The target is a bacterial DUF4160 domain-containing protein.

Target sequence: MKATLRYFSKNRIQGRYVVELSIHEVAESRKYPDGIKYGLICRDLGTGDYVLMDNHHPKGPHVHVNDTEFTYDYVSDDQLIEDFKMLVLKELGLKL

Starting nanobody (VHH) sequence: EVQLVESGGGLVKPGGSLRLSCAASGRTSSFLVMAWFRQAPGKEREFVSAIYLDGRTYYADSVKGRFTISRDNAKNSLYLQMNSLRAEDTAVYYCAATDNLRRPYRPESYDYWGQGTLVTVSS

All structures and outcomes described here are computational predictions, and none has been confirmed by experiment.

## Design 1: positions 30 and 32

Aspartate in place of Ser30 and tyrosine in place of Leu32, both in the binder's CDR1, make predicted binding much stronger. Serine only grazes the target's Lys90, whereas aspartate forms a salt bridge with it. Leucine rests against the target's Leu87 and Lys90; the larger tyrosine covers Phe70, Met86 and Leu87 and hydrogen-bonds to Glu91. A ring with a polar tip seems well suited to a hydrophobic patch bordered by an acid, although the two contributions are not separated here. This design becomes the parent sequence.

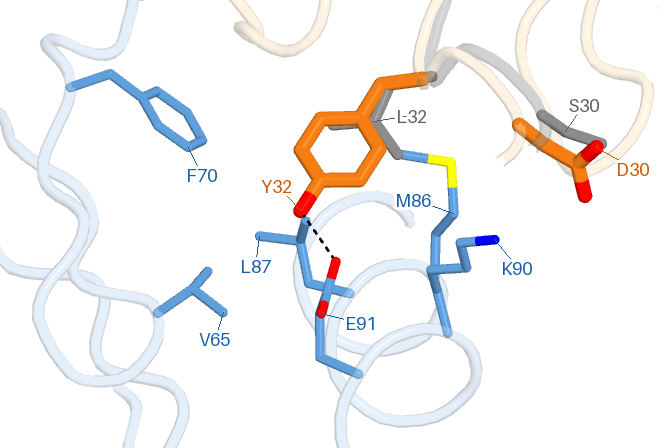
Aspartate in place of Ser30 and tyrosine in place of Leu32, with old side chains gray, new ones orange, and target residues, including Phe70, Lys90 and Glu91, blue. Here and below, any dashes link polar atoms that lie close in one sampled model; the text goes by what most predictions agree on, which may be fewer bonds.

## Design 2: positions 101 and 102

With valine in place of Leu101 and glycine in place of Arg102, in CDR3, the modelled interaction gets far weaker. In the parent sequence, Leu101 nestles among the target's Phe70, Tyr72, Asp83, Met86 and Leu87, while Arg102 lies against its Asp73. The variant cannot be placed reliably. Valine may be too short for this site, and glycine may loosen the loop.

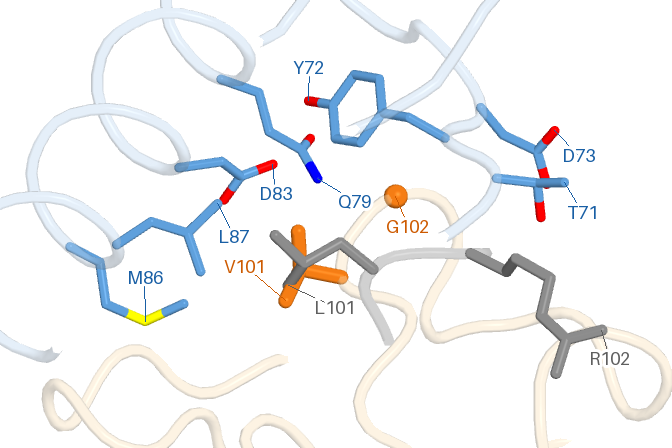
Valine in place of Leu101 and glycine in place of Arg102, near the target's Tyr72, Asp73, Met86 and Leu87.

## Design 3: position 32

A binder with aspartate in place of Tyr32 is predicted to bind much more weakly. No dependable complex emerges, but the old contacts suggest why. Aspartate has no ring to lay over the target's Phe70, Met86 and Leu87, and it would bring negative charge toward Glu91, the tyrosine's hydrogen-bond partner.

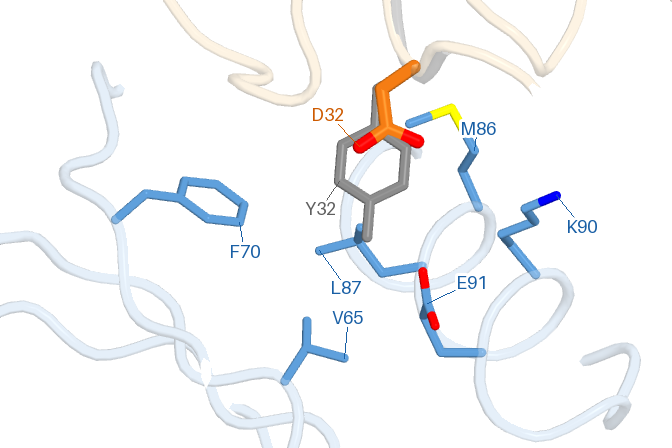
Aspartate in place of Tyr32, overlaid on the parent's pose beside the target's Phe70, Met86, Leu87 and Glu91.

## Design 4: positions 53 and 54

In CDR2, aspartate in place of Leu53 and tyrosine in place of Asp54 sharply weaken predicted binding. Leu53 ordinarily leans on the target's Met86 and Lys90, and Asp54 touches that methionine near the target's Glu82. The new arrangement is uncertain. Lost hydrophobic contact at 53 or excess bulk at 54 could be responsible.

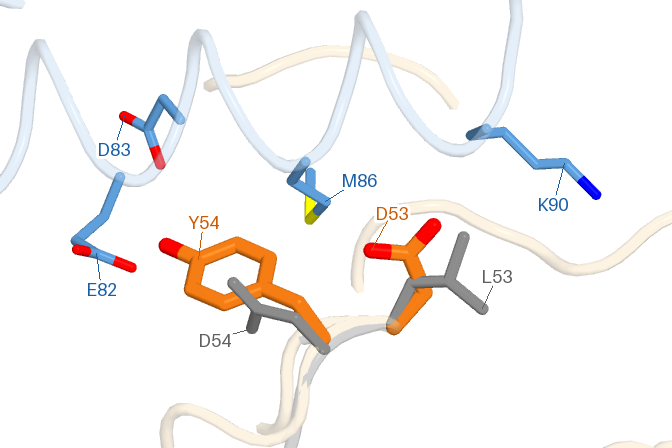
Aspartate in place of Leu53 and tyrosine in place of Asp54, overlaid on the parent's pose with the target's Glu82, Met86 and Lys90.

## Design 5: position 99

Predicted binding is weaker with isoleucine in place of Asp99, in CDR3. Either side chain only brushes the target's Phe70. The binder even adds packing between Asp30 and the target's Lys90, and a backbone hydrogen bond between Leu101 and the target's Asp73, so the contacts do not explain the loss.

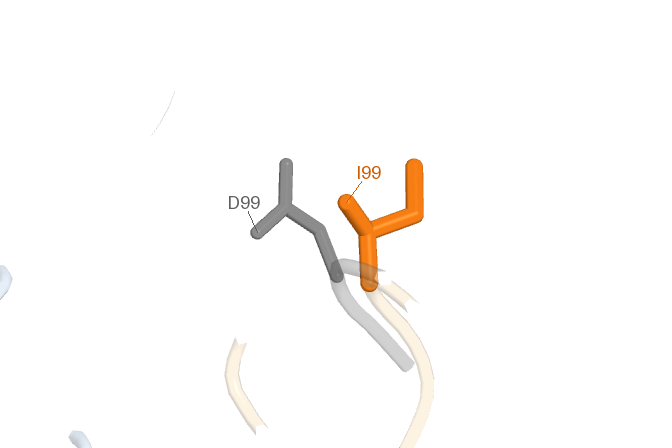
Isoleucine in place of Asp99, with no target residue near enough to draw.

## Design 6: positions 101 and 103

Tryptophan in place of Leu101, together with tyrosine in place of Arg103, leaves the modelled interaction far weaker. The parent's Arg103 lies along the target's Asp73, with a backbone hydrogen bond there, and also bonds to the backbone of Tyr74. The variant has no well-defined position. Tryptophan may overfill the site that leucine occupies, but this pair alone cannot assign the cause.

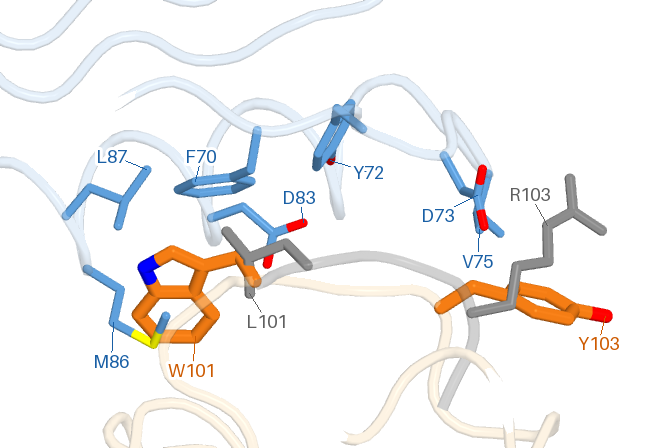
Tryptophan in place of Leu101 and tyrosine in place of Arg103, overlaid on the parent's pose with the target's Phe70, Tyr72, Asp73 and Val75.

## Design 7: position 54

With leucine in place of Asp54, the nanobody is predicted to bind much more weakly. The substitution removes a like-charge pairing with the target's Glu82, but the binder shifts, and leucine ends up against the target's Asp49, Val65 and Glu91. The binder's Asp30 and Leu53 lose their hold on the target's Lys90, and Tyr32 loses its hydrogen bond. Aspartate may therefore help set the orientation despite its acidic neighbor.

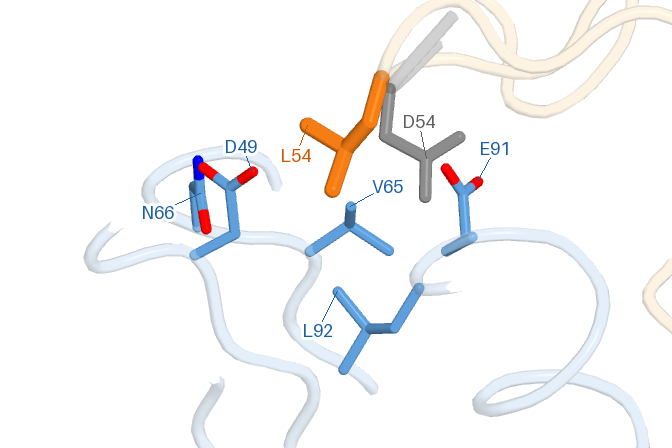
Leucine in place of Asp54, with the old binder overlaid on the new pose near the target's Asp49, Val65 and Glu91.

## Design 8: position 100

The modelled interaction gets weaker with methionine in place of Asn100. Asparagine sits against Phe70 on a target strand, whereas methionine hardly reaches the ring. Extra length and hydrophobicity apparently offer little where the compact residue already fits.

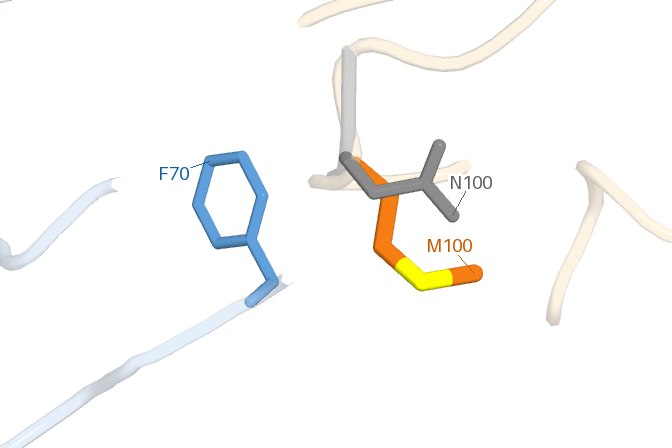
Methionine in place of Asn100, beside the target's Phe70.

## Design 9: positions 100 and 102

Valine in place of Asn100 and lysine in place of Arg102 give much weaker predicted binding. The original residues meet the target's Phe70 and Asp73, respectively; their replacements cannot be located with confidence. Because lysine preserves the charge, the cause may be valine's branching near the backbone or the loss of the amide or guanidinium group.

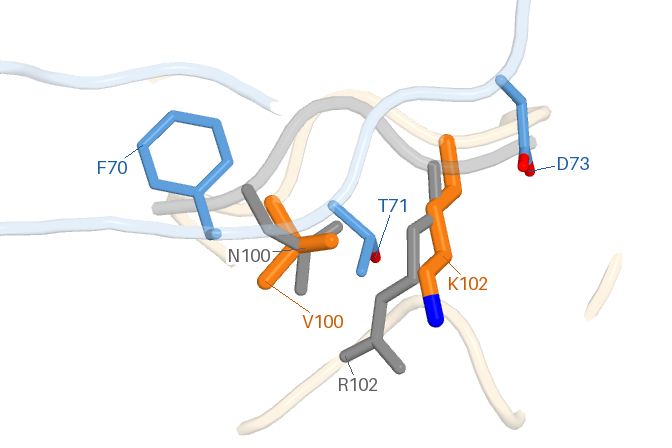
Valine in place of Asn100 and lysine in place of Arg102, with the target's Phe70, Thr71 and Asp73.

## Design 10: positions 58 and 99

With glutamine in place of Tyr58 and asparagine in place of Asp99, the nanobody is predicted to bind more tightly. The contacts offer no clear reason. In CDR2, position 58 trades a hydrogen bond to the target's Gln79 for a glancing touch, while position 99 loses its charge and stays at the fringe of the target's Phe70. Both substitutions enter the parent sequence.

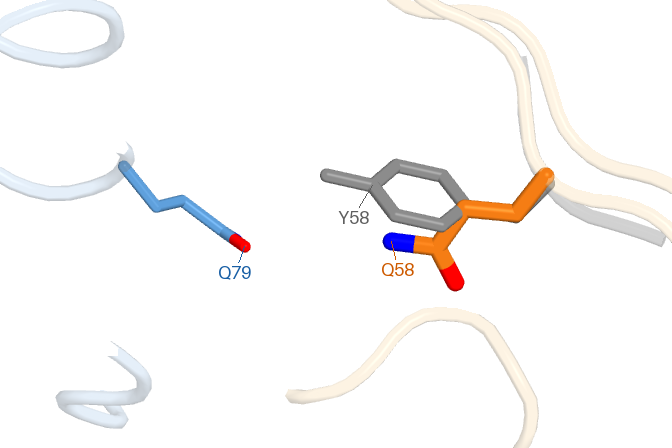
Glutamine in place of Tyr58, beside the target's Gln79.

## Design 11: positions 32 and 99

Leucine in place of Tyr32 and aspartate in place of Asn99 restore two starting residues, and predicted binding is far weaker. Leucine touches the target's Leu87 and Lys90 but gives up Phe70, Met86 and the bond to Glu91. Aspartate makes only marginal contacts. New backbone hydrogen bonds, from Asp30 to the target's Lys90 and from Leu101 to its Asp73, evidently do not compensate.

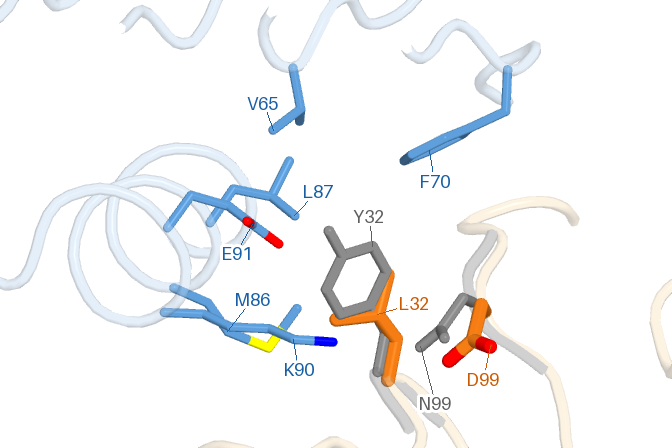
Leucine in place of Tyr32 and aspartate in place of Asn99, with the target's Phe70, Leu87, Lys90 and Glu91.

## Design 12: positions 52 and 102

Placing tryptophan at Tyr52 and isoleucine at Arg102 greatly weakens the modelled interaction. Tyr52 hydrogen-bonds to the target's Gln79 and rests on its Met86, whereas Arg102 in this parent only skims the target's Thr71 and Asp73. Losing the tyrosine is thus a plausible cause, though the variant yields no trustworthy geometry and neither substitution is tested alone.

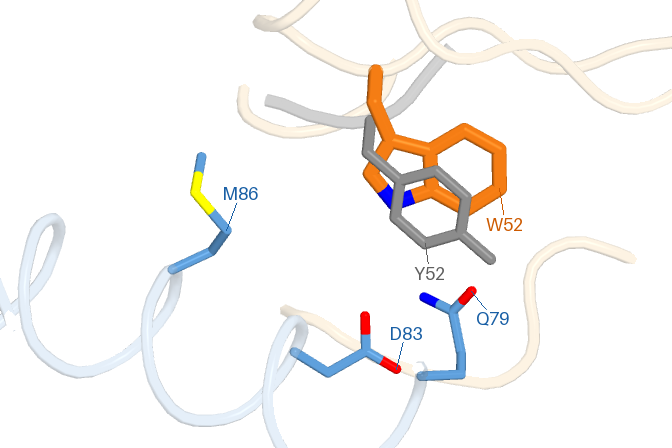
Tryptophan in place of Tyr52, with the target's Gln79, Asp83 and Met86.

## Design 13: positions 53 and 56

Tyrosine in place of Leu53 and isoleucine in place of Arg56 produce a steep fall in predicted binding strength. Arg56 lies against Glu82 on the target helix and forms a salt bridge with the adjacent Asp83. The new contacts are unresolved, but isoleucine cannot pair with an acid, and tyrosine may crowd the target's Met86 and Lys90.

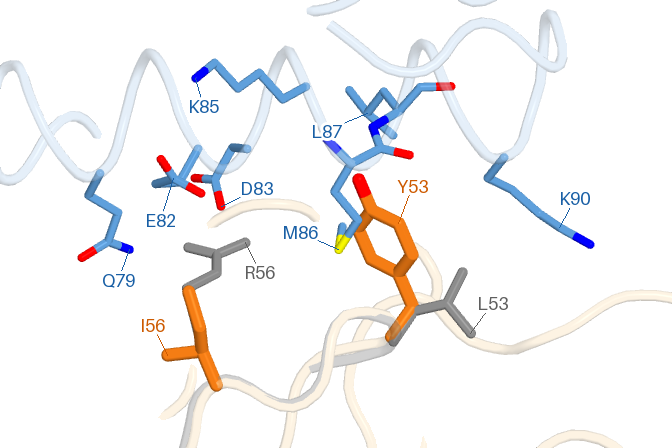
Tyrosine in place of Leu53 and isoleucine in place of Arg56, overlaid on the parent's pose with the target's Glu82, Asp83, Met86 and Lys90.

## Design 14: positions 53 and 56 again

With glutamine in place of Leu53 and tyrosine in place of Arg56, predicted binding is again much weaker. No convincing placement is found. Glutamine puts a polar group where leucine meets the target's Met86, and this pair, like the previous one, removes the positive charge facing its Asp83.

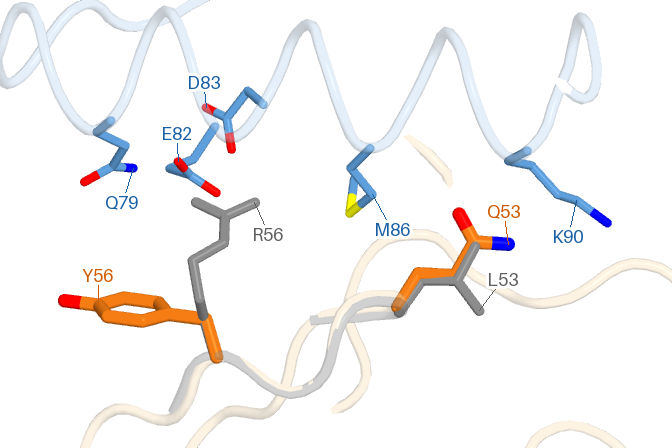
Glutamine in place of Leu53 and tyrosine in place of Arg56, overlaid on the parent's pose with the target's Glu82, Asp83, Met86 and Lys90.

## Design 15: position 56

Tyrosine in place of Arg56, on its own, makes the modelled interaction far weaker. The complex is again poorly defined, probably because a neutral ring cannot replace the salt bridge to the target's Asp83. Losing arginine could account for both preceding results, which therefore say little about binder position 53.

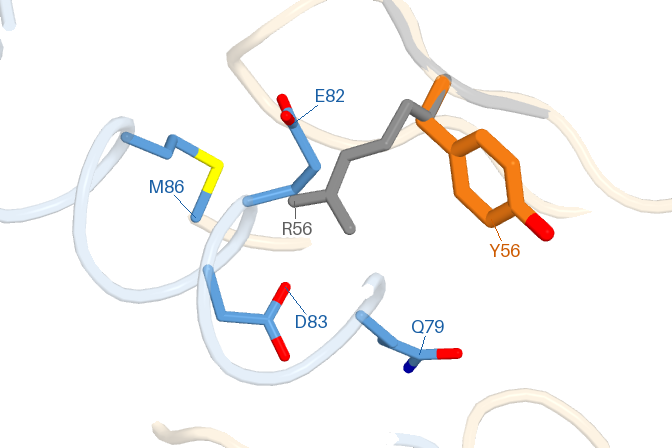
Tyrosine in place of Arg56, overlaid on the parent's pose with the target's Gln79, Glu82, Asp83 and Met86.

## Design 16: position 32

Carrying only leucine in place of Tyr32, the nanobody is predicted to bind more weakly. Leucine contacts the target's Phe70, Leu87 and Lys90, but misses Met86 and cannot hydrogen-bond to Glu91. This isolates an advantage for tyrosine. The loss is smaller than in design 11, suggesting that the binder's Asn99 is preferable to aspartate, at least alongside Leu32.

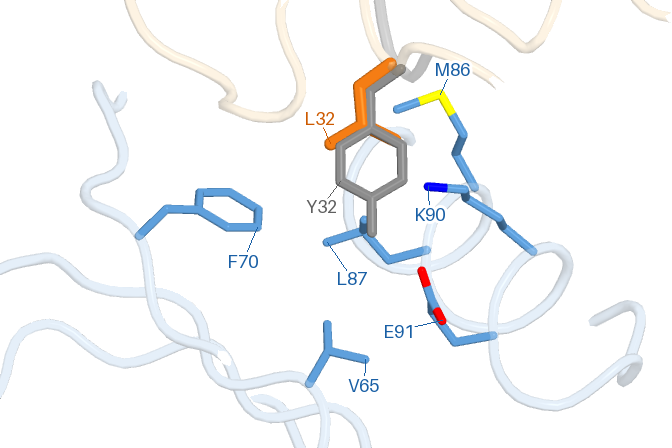
Leucine in place of Tyr32, with the target's Phe70, Met86, Leu87, Lys90 and Glu91.

## Design 17: positions 32 and 102

Phenylalanine in place of Tyr32 and proline in place of Arg102 weaken predicted binding severely. The binder's position is left in doubt. Phenylalanine keeps the ring but lacks the hydroxyl that bonds to the target's Glu91, while proline may distort CDR3 next to the binder's Leu101. Either could be responsible.

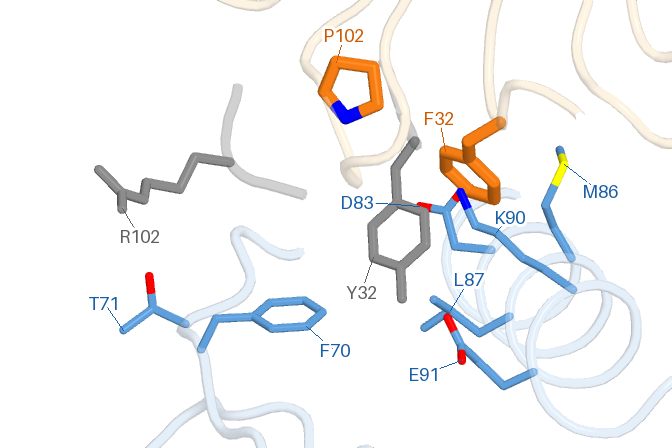
Phenylalanine in place of Tyr32 and proline in place of Arg102, with the target's Phe70, Thr71, Met86 and Glu91.

## Design 18: position 103

With tyrosine in place of Arg103, the modelled interaction gets stronger. Tyrosine retains the packing and backbone hydrogen bond at the target's Asp73, and exchanges the bond to Tyr74 for contact with Val75. The binder's Leu101 also gains a main-chain hydrogen bond with Asp73. The ring may seat CDR3 better along this target loop, and it is retained. Tryptophan at 101 now looks the likelier cause of the loss in design 6, although the parent sequences differ.

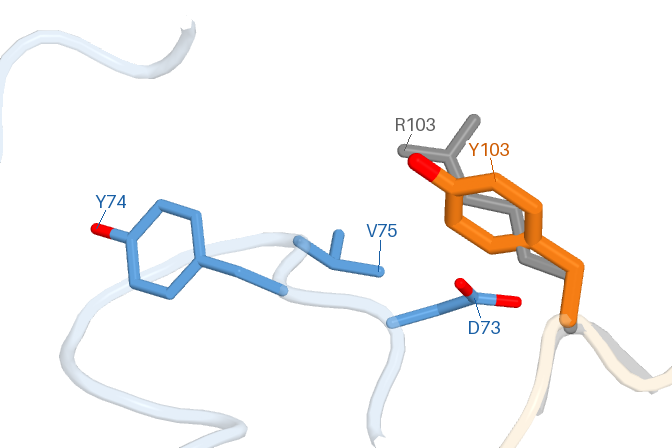
Tyrosine in place of Arg103, beside the target's Asp73, Tyr74 and Val75.

## What the predictions favor

Design 18 is the best of the series and is predicted to bind much more tightly than the starting nanobody. Its substitutions are Asp30, Tyr32, Gln58, Asn99 and Tyr103.

Final sequence: EVQLVESGGGLVKPGGSLRLSCAASGRTSDFYVMAWFRQAPGKEREFVSAIYLDGRTQYADSVKGRFTISRDNAKNSLYLQMNSLRAEDTAVYYCAATNNLRYPYRPESYDYWGQGTLVTVSS

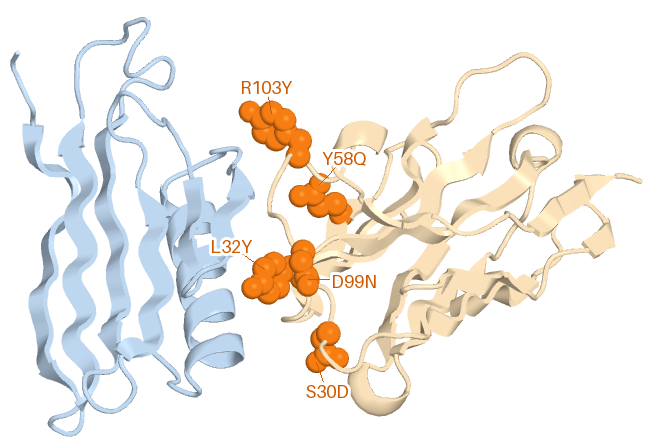
The final complex, with the target pale blue, the binder pale orange, and side chains that differ from the start as orange spheres.

The predictions favor a binder that covers the target's hydrophobic patch of Phe70, Met86 and Leu87 and supplies polar partners around it. Tyrosine at binder position 32 does both, reaching the target's Glu91. Leucines at 53 and 101 and a compact asparagine at 100 add packing. At the rim, binder Arg56 pairs with target Asp83, binder Asp30 with target Lys90, and binder Tyr52 with target Gln79, while tyrosine at 103 lies along the target's Asp73 and Val75. Single substitutions support the choices at 32, 54, 56, 100 and 103; the others rest on contacts and paired changes.

The predictions disfavor a smaller or acidic residue at binder position 32, loss of the positive charge at 56, and hydrophobic replacements at 54, 99 or 100. Less certainly, they also argue against shrinking or enlarging the binder's Leu101.